# Engineering a nanobody against a bacterial glyoxalase-family protein

The target is a bacterial glyoxalase/bleomycin resistance protein/dioxygenase.

Target sequence: MGSPFTTSGALSWHELTSNHCEDSITFYGEVFGWEFKTIHLGHGPYHIIENQGVAIGGITPNPCPKQTSHWTGYITVEDVDSVAIKAKSLGGELLYGPEDIPRVGRFCWIKDPQGAIIAAISYLKSAVDDDNKTV

Starting nanobody (VHH), numbered sequentially along the chain: QVQLQESGGGLVQPGGSLRLSCIASGRTSGIRFLGWFRQVPGKERTFVSGIDLFLDSIYYVNSVKGRFTISRDRAKNTVYLQMNSLKPEDTAVYYCAAFGPLGGGGYWGQGTQVTVSS

Predicted starting complex, target first:
Amino acid sequence: MGSPFTTSGALSWHELTSNHCEDSITFYGEVFGWEFKTIHLGHGPYHIIENQGVAIGGITPNPCPKQTSHWTGYITVEDVDSVAIKAKSLGGELLYGPEDIPRVGRFCWIKDPQGAIIAAISYLKSAVDDDNKTV
Amino acid sequence: QVQLQESGGGLVQPGGSLRLSCIASGRTSGIRFLGWFRQVPGKERTFVSGIDLFLDSIYYVNSVKGRFTISRDRAKNTVYLQMNSLKPEDTAVYYCAAFGPLGGGGYWGQGTQVTVSS
């Protein structure tokens, strides 16, 4: 049974862009029993979401406070560049990347033909082999 | 890296107008949110107006709706803030800011002073 970080097509990371990160942490901590670990990524805080010790996503501040808070999903893929090309050929739009994330992997953001946003990501083996606990 | 350069600030009487410009250069393909914040000395920067470049949606803080208009020139990688009916309360340093889709902070310009005084 493969981890979502190595299973092609799996939803492996869930990112919340929140207008009120501390309130979101409280809400989801109570609703789902999630735990949170804050790290700093160059330009600001990132709140890693953990479920029973496994990182499953993150919470980041919404830079535009008038925009509604929202989730973005990341789908594990083997080759982000191939996925980006295929998505465009099927009427999608490449919004960002493909681009490397140091120590993590490679990703892109796609708008489907109906206007929904999803991300695709491939993980470095070293990021995954560290027992799925460090992503 | 993204570099931002503001211009267009100045001194103006209440009821007057100014047009701010911000030119973005560098890796501008990595920008999702582009807009304006302002800061009064001794206080935190606060949101004024911005564009979500992925959705082409525009946002304003309530205190500037109907008076300020944000727009962009995609060919020049430039965002504008047309500020009409200016009030003394609009006096601040105005910063252009750019934020990517990945979490964390943004890139900021040096700021341009806007002073509205009777």

Every structure and outcome here is computed, and none rests on a binding measurement.

## CDR3 and CDR1 around the target's Pro63 loop

Trial 1. Incorporating p.Phe99His in CDR3 is predicted to reduce affinity, so the starting design remains the incumbent. Histidine rests on target Pro63 just as phenylalanine does. Binder Leu102 gains target Tyr74, but binder Phe33 loses target Gln67, and the backbone hydrogen bond from binder Gly104 to target Thr60 disappears. In this setting the more polar ring finds no hydrogen-bond partner on the target, which may make it costly to bury.

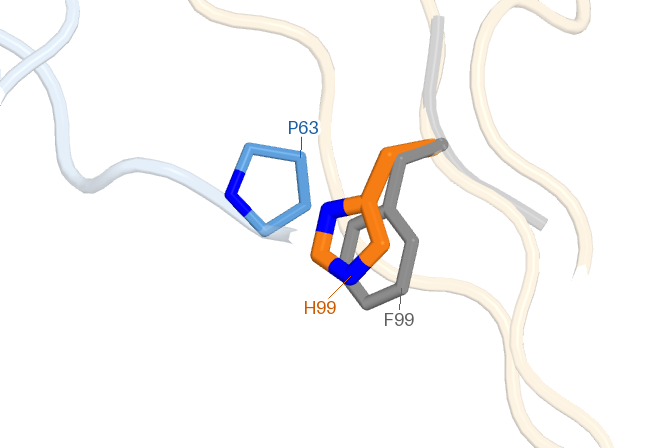
The mutation p.Phe99His beside target Pro63, with the old side chain in gray, the new one in orange and the target in blue. Each close-up shows one of several predicted models, with close polar atoms joined by dashes; the text goes by what most predictions agree on, which may be fewer bonds.

Trial 2. Given p.Phe33Trp in CDR1, the variant is expected to surpass the incumbent in binding, and it takes its place. Phenylalanine lies against target Pro63, Cys64 and Gln67. Tryptophan keeps Pro63, exchanges Cys64 for target Thr17 and hydrogen-bonds to Gln67. An indole offers both a broad face and a polar NH, which plausibly suits a loop containing proline and glutamine.

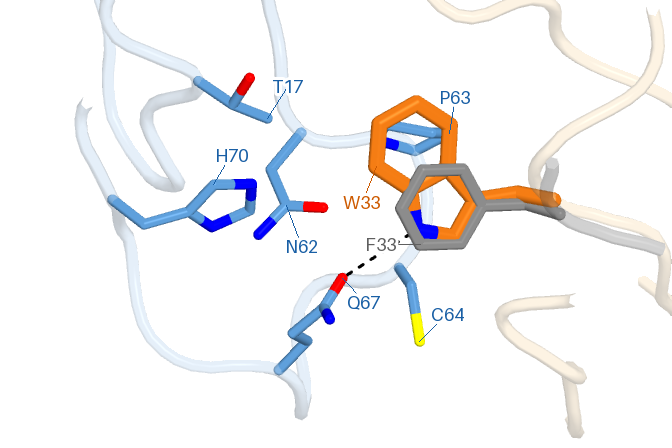
The mutation p.Phe33Trp among target Thr17, Pro63, Cys64 and Gln67.

Trial 3. The CDR3 mutation p.Gly106Arg is predicted to be strongly unfavorable for binding. Glycine only grazes target His43, whereas arginine lies against it and hydrogen-bonds to the backbone of target Pro61. These added contacts do not explain the loss. The loop may need glycine's flexibility, or the charge may be expensive to draw out of water.

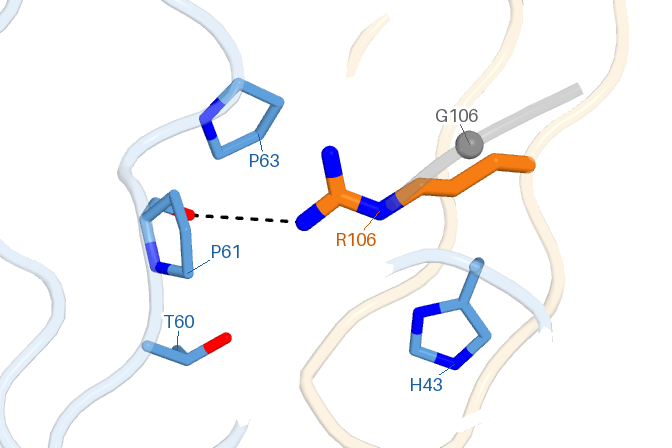
The mutation p.Gly106Arg with target His43, Thr60, Pro61 and Pro63.

## The CDRs across the target's strands and loops

Trial 4. Incorporating p.Gly30Asn/p.Arg32Gly in CDR1 sharply reduces predicted affinity. The original contacts are light: binder Gly30 brushes target Tyr96, and binder Arg32 brushes target Gln67, His70, Trp109 and Ile117. The variant cannot be placed reliably on the target. Removing one glycine and adding another could reshape the loop, but neither mutation can be singled out.

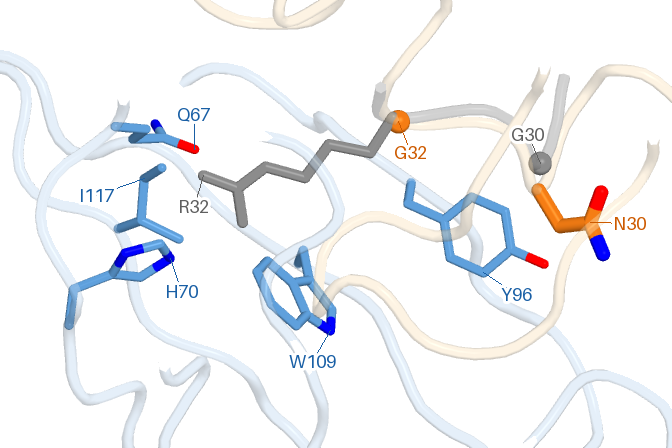
The p.Gly30Asn/p.Arg32Gly variant laid onto the incumbent's pose, near target Gln67, His70, Tyr96 and Trp109.

Trial 5. Given p.Ser57Lys/p.Gly104Pro, the variant is expected roughly to equal the incumbent in binding, and it is not adopted. In CDR2, Ser57 skims target Gln67, and lysine finds no lasting partner. In CDR3, proline replaces glycine's faint contacts with packing against target Leu41, Gly44, Pro45 and Tyr46. That patch appears to accept a nonpolar ring, although the pair brings no net benefit.

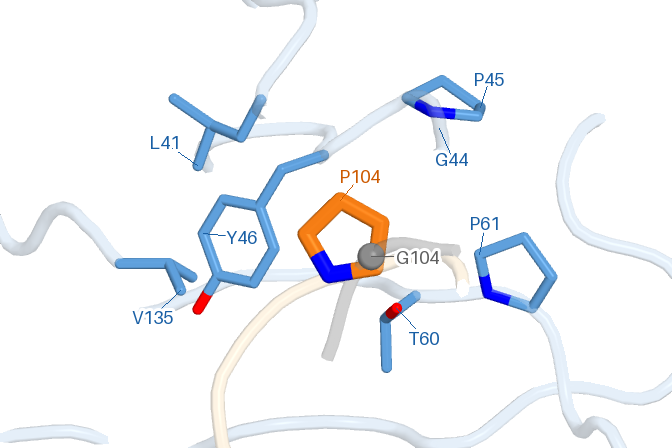
The mutation p.Gly104Pro beside target Leu41, Gly44, Pro45 and Tyr46.

Trial 6. The pair p.Trp33Ser/p.Phe99Val is modelled as highly unfavorable for binding. Both smaller residues still touch target Pro63, and serine hydrogen-bonds to its backbone, but tryptophan's contacts with target Thr17 and Gln67 are gone. The salt bridge from binder Arg27 to target Glu99 also breaks. Binder Arg32 gains contacts, apparently too little to make up for removing two aromatic rings from one patch.

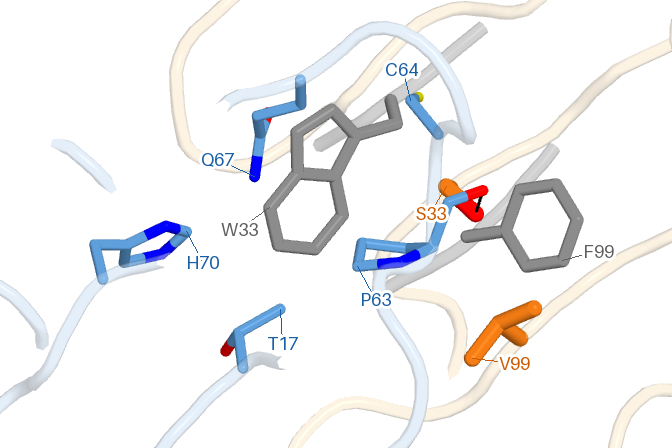
The pair p.Trp33Ser/p.Phe99Val with target Thr17, Pro63, Cys64 and Gln67.

Trial 7. Incorporating p.Leu55Phe/p.Phe99His is predicted to reduce affinity greatly. In the incumbent, Leu55 of CDR2 meets target Ile117 and Phe99 meets target Pro63, both nonpolar pairings. The variant has no dependable bound arrangement, so its contacts cannot be read. The larger ring at position 55 may add to the penalty seen with histidine alone.

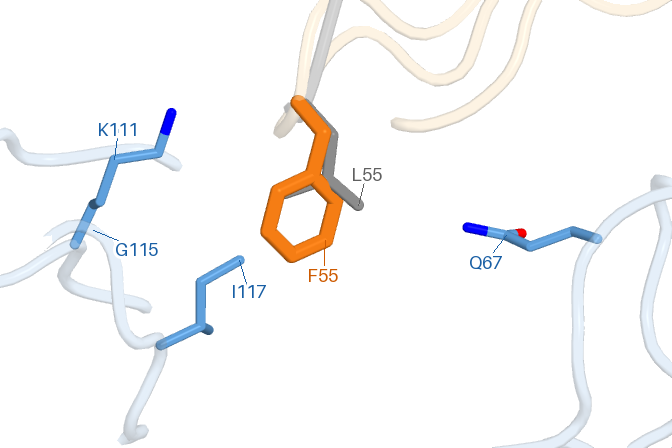
The mutation p.Leu55Phe near target Gln67, Lys111 and Ile117.

Trial 8. Given p.Phe99His/p.Pro101Val in CDR3, the variant is expected to bind better than the incumbent, and both mutations are carried forward with Trp33. Binder His99 keeps target Pro63 and now hydrogen-bonds to target Thr60 and the backbone of Pro61. Binder Pro101 lies on target Tyr96 and Trp109, whereas valine meets target Phe107.

The whole pose shifts. Binder Arg27 trades its salt bridge for packing on target Pro102, binder Ser29 engages target Glu99 and Asp100, and binder Trp33 loses its hydrogen bond to target Gln67. Removing proline may free the loop to satisfy histidine's polar groups. Valine is not tested alone, however, so the gain belongs to the pair.

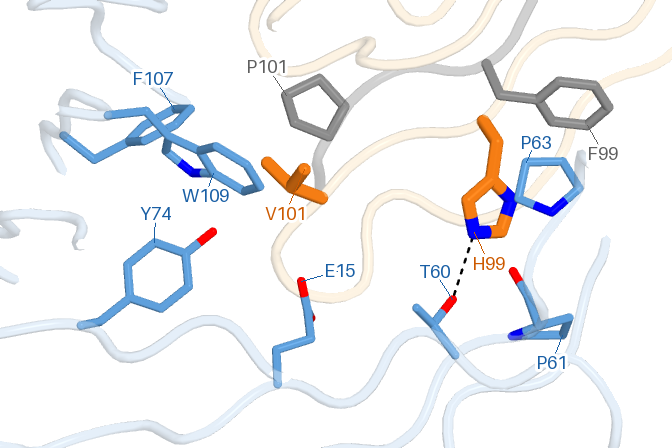
The pair p.Phe99His/p.Pro101Val with target Thr60, Pro61, Pro63, Phe107 and Trp109.

## The aromatic surface around target Trp109

Trial 9. The CDR2 pair p.Phe54Tyr/p.Leu55Phe is computed to be unfavorable for binding. Binder Phe54 sits among target Tyr96, Phe107 and Trp109. Tyrosine keeps only Trp109 of these, moving to target Thr72 and Ile117 and hydrogen-bonding to the latter's backbone. Binder residue 55 leaves Ile117 for the more polar target Gln67 and His70, while CDR3 loses hydrogen bonds to target Pro61 and Glu15. The new contacts seem a poor exchange for the original fit.

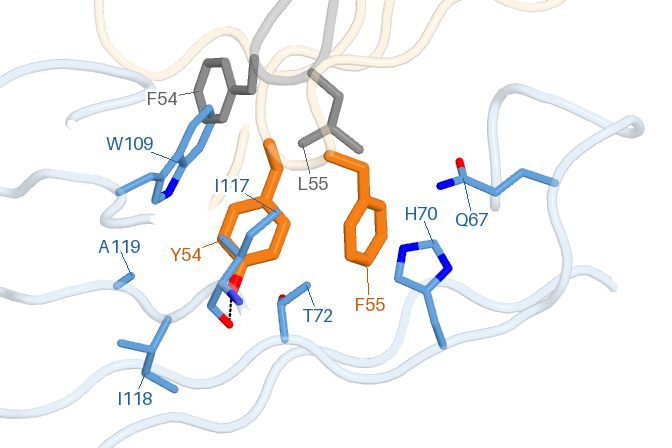
The pair p.Phe54Tyr/p.Leu55Phe among target Gln67, His70, Thr72, Trp109 and Ile117.

Trial 10. Incorporating p.Arg32Lys/p.Phe54Ile causes a large fall in predicted affinity. Lysine preserves the charge and the contact with target Trp109 but lacks arginine's hydrogen bond to target His70. Isoleucine retains target Tyr96 and Trp109 while exchanging Phe107 for Leu95. Charge and hydrophobicity alone therefore seem insufficient, and the flat guanidinium group, the aromatic ring or both may matter.

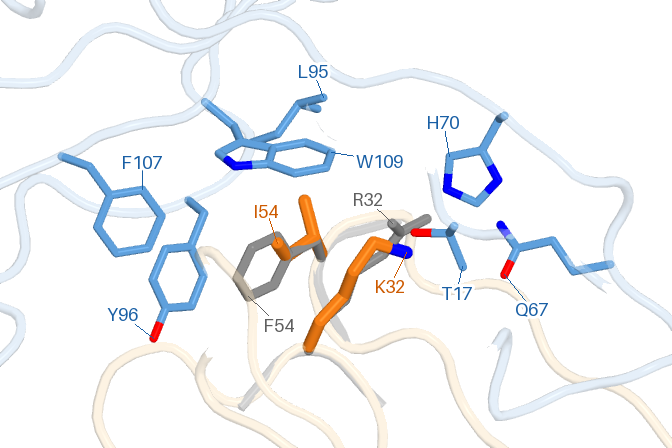
The pair p.Arg32Lys/p.Phe54Ile with target His70, Leu95, Tyr96, Phe107 and Trp109.

Trial 11. Given p.Arg27Ser/p.Val101Phe, the variant is expected to fall far short of the incumbent in binding. Binder Arg27 originally rests on target Pro102 and binder Val101 on target Phe107, but no trustworthy placement emerges for the variant. Serine may be too short to reach, or phenylalanine too bulky for the aromatic surface; the trial cannot distinguish these possibilities.

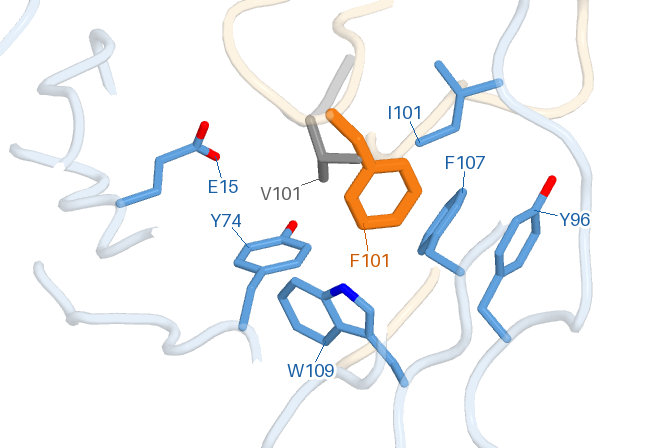
The mutation p.Val101Phe near target Tyr74, Tyr96, Phe107 and Trp109.

## The flanking loops and their neighboring strands

Trial 12. The CDR2 mutation p.Tyr59Trp is predicted to be about neutral for binding, and tyrosine stays. Either ring lies along target Cys64, Lys66 and Gln67. Binder Trp33 regains target Thr17 and its hydrogen bond to Gln67 while releasing Cys64. Tyrosine appears to supply as much aromatic surface as this stretch can use.

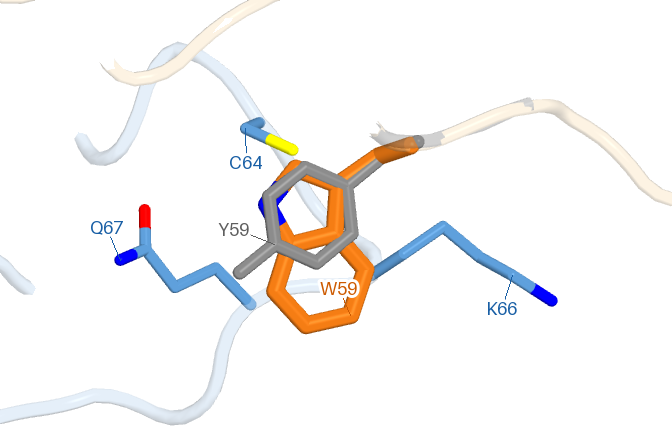
The mutation p.Tyr59Trp beside target Cys64, Lys66 and Gln67.

Trial 13. Incorporating p.His99Val/p.Gly103Leu in CDR3 leaves predicted affinity essentially unaltered, so the incumbent stands. Valine keeps target Pro63 but cannot form histidine's side-chain hydrogen bonds. Binder Gly103 makes a backbone hydrogen bond to target Glu15, whereas leucine settles against target Trp13, Leu41 and Tyr46. New hydrophobic packing, along with backbone bonds gained at target Leu41 and His43, may offset the lost polar contacts.

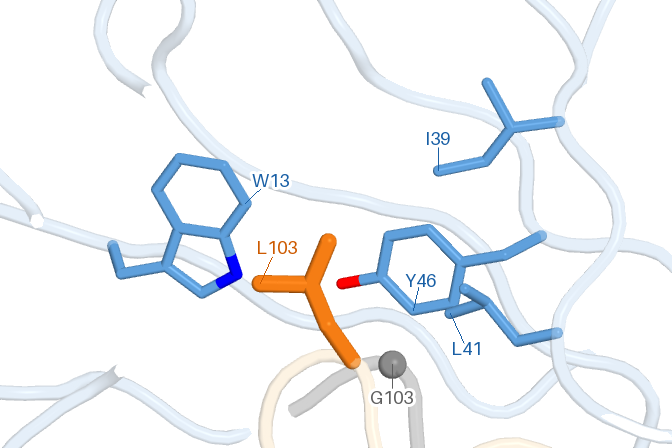
The mutation p.Gly103Leu among target Trp13, Ile39, Leu41 and Tyr46.

Trial 14. Given p.Ser29Leu in CDR1, the variant is expected to bind much more weakly than the incumbent. Serine fits against target Glu99 and hydrogen-bonds to the backbone of target Asp100. Leucine does neither and merely brushes target Tyr96, while binder Phe54 loses target Phe107. As a single mutation, this suggests that a small polar side chain suits this acidic stretch.

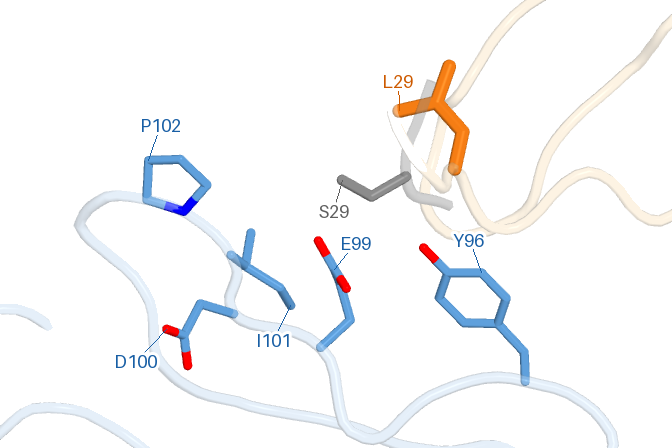
The mutation p.Ser29Leu with target Tyr96, Glu99 and Asp100.

Trial 15. The CDR2 mutation p.Asp52Asn is modelled as unfavorable for binding. Both side chains hydrogen-bond to target Gln67, so the local contact does not explain the difference. The charged carboxylate may be the better acceptor, or it may help to organize CDR2. Consistent with the latter, binder Phe54 again loses target Phe107, although other contacts form elsewhere.

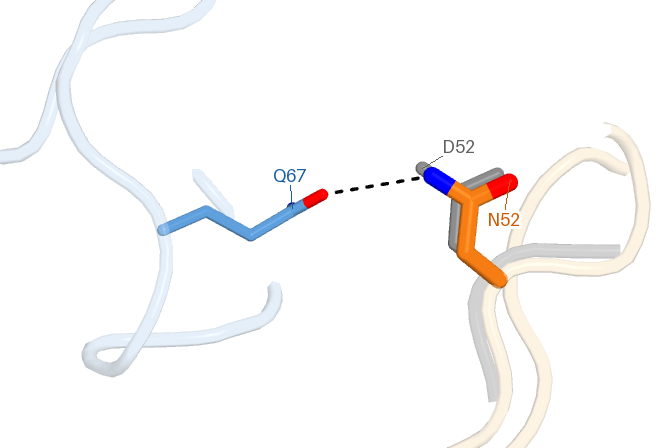
The mutation p.Asp52Asn beside target Gln67.

Trial 16. Incorporating p.Tyr107Phe in the binder's CDR3 is predicted to make little difference to affinity, and it is not retained. Tyrosine only skims target Gly42 and His43, while phenylalanine rests on Gly42. The hydroxyl group seems dispensable at this lightly engaged position.

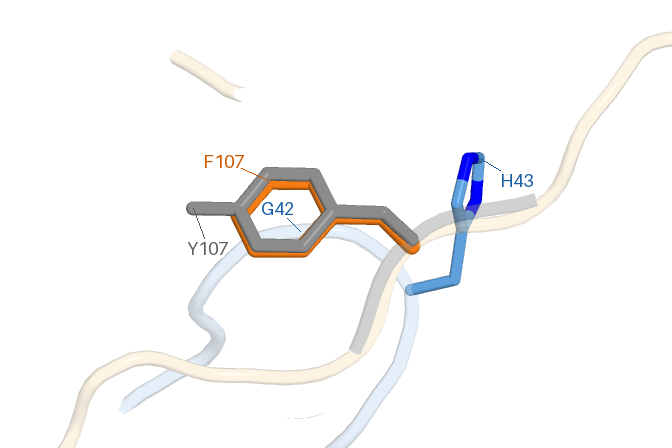
The binder mutation p.Tyr107Phe beside target Gly42 and His43.

Trial 17. Given p.Arg32Val/p.Tyr59Gly, the variant is expected to trail the incumbent in binding by a wide margin. Valine cannot reproduce arginine's hydrogen bond to target His70, and glycine has no side chain to lay along target Cys64, Lys66 and Gln67. The variant's position on the target is uncertain. Weakening CDR1 and CDR2 together is a plausible cause, with the share of each unknown.

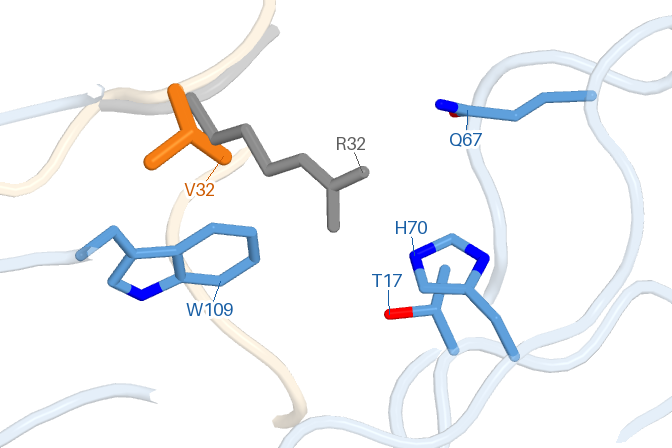
The mutation p.Arg32Val, with the variant laid onto the incumbent's pose, near target Thr17, Gln67, His70 and Trp109.

Trial 18. The CDR1 mutation p.Gly30Gln is computed to be roughly neutral for binding, leaving the incumbent in place. Glycine makes a backbone hydrogen bond to target Tyr96. Glutamine instead lies against target Ile101, and the backbone of binder Ser29 takes over the bond to Tyr96. This handover may explain why the larger residue is tolerated.

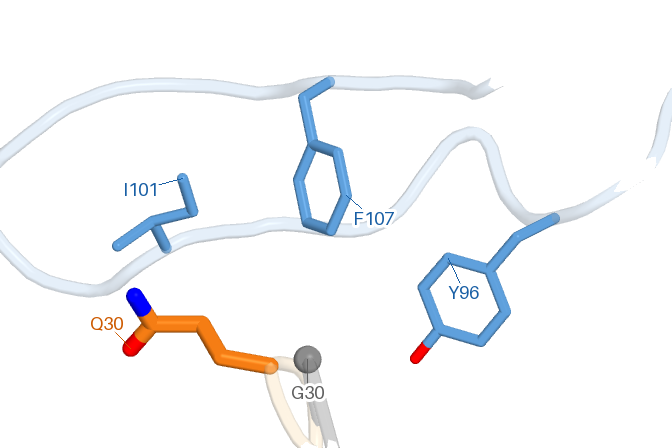
The mutation p.Gly30Gln with target Tyr96, Ile101 and Phe107.

## The complete interface

The best design is the incumbent from trial 8, which carries p.Phe33Trp/p.Phe99His/p.Pro101Val. It is predicted to bind far better than the starting nanobody, and its interface is modelled with confidence.

Final sequence: QVQLQESGGGLVQPGGSLRLSCIASGRTSGIRWLGWFRQVPGKERTFVSGIDLFLDSIYYVNSVKGRFTISRDRAKNTVYLQMNSLKPEDTAVYYCAAHGVLGGGGYWGQGTQVTVSS

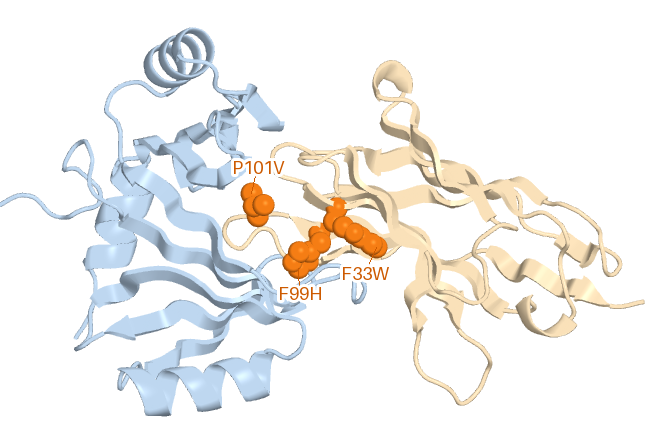
The final complex, with the target in pale blue, the binder in pale orange and the side chains from p.Phe33Trp/p.Phe99His/p.Pro101Val as orange spheres.

Along the target's Pro63 to Gln67 loop, the predictions favor aromatic packing supported by hydrogen bonds. Binder Trp33, Phe47 and Tyr59 supply the rings, while binder Asp52 and Asn62 bond to target Gln67 and Lys66, respectively. Tryptophan is preferred to phenylalanine at binder position 33, and aspartate to asparagine at 52, while tyrosine or tryptophan serves at 59. Binder His99 reaches target Thr60 and Pro61, but it improves the design only when introduced with Val101.

On the target's strands, the predictions favor closely fitted nonpolar side chains. Binder Phe54 lies against target Tyr96, Phe107 and Trp109, binder Leu55 against target Ile117, and binder Val101 and Leu102 against target Phe107. Polar support comes from binder Arg32 at target His70, from the small binder Ser29 at the backbone of target Asp100, and from the CDR3 backbone at target Glu15 and His43.

Binder positions 30, 57, 103, 104 and 107 tolerate the mutations tried, some only tested in pairs, without a net gain. The predictions disfavor leucine at 29, arginine at 106, shrinking 33 and 99 together, pairing Ser27 with Phe101, and every tested combination that replaces Arg32, Phe54 or Leu55. Overall, they favor side chains that preserve the joint fit of the three CDRs over those that simply add contacts.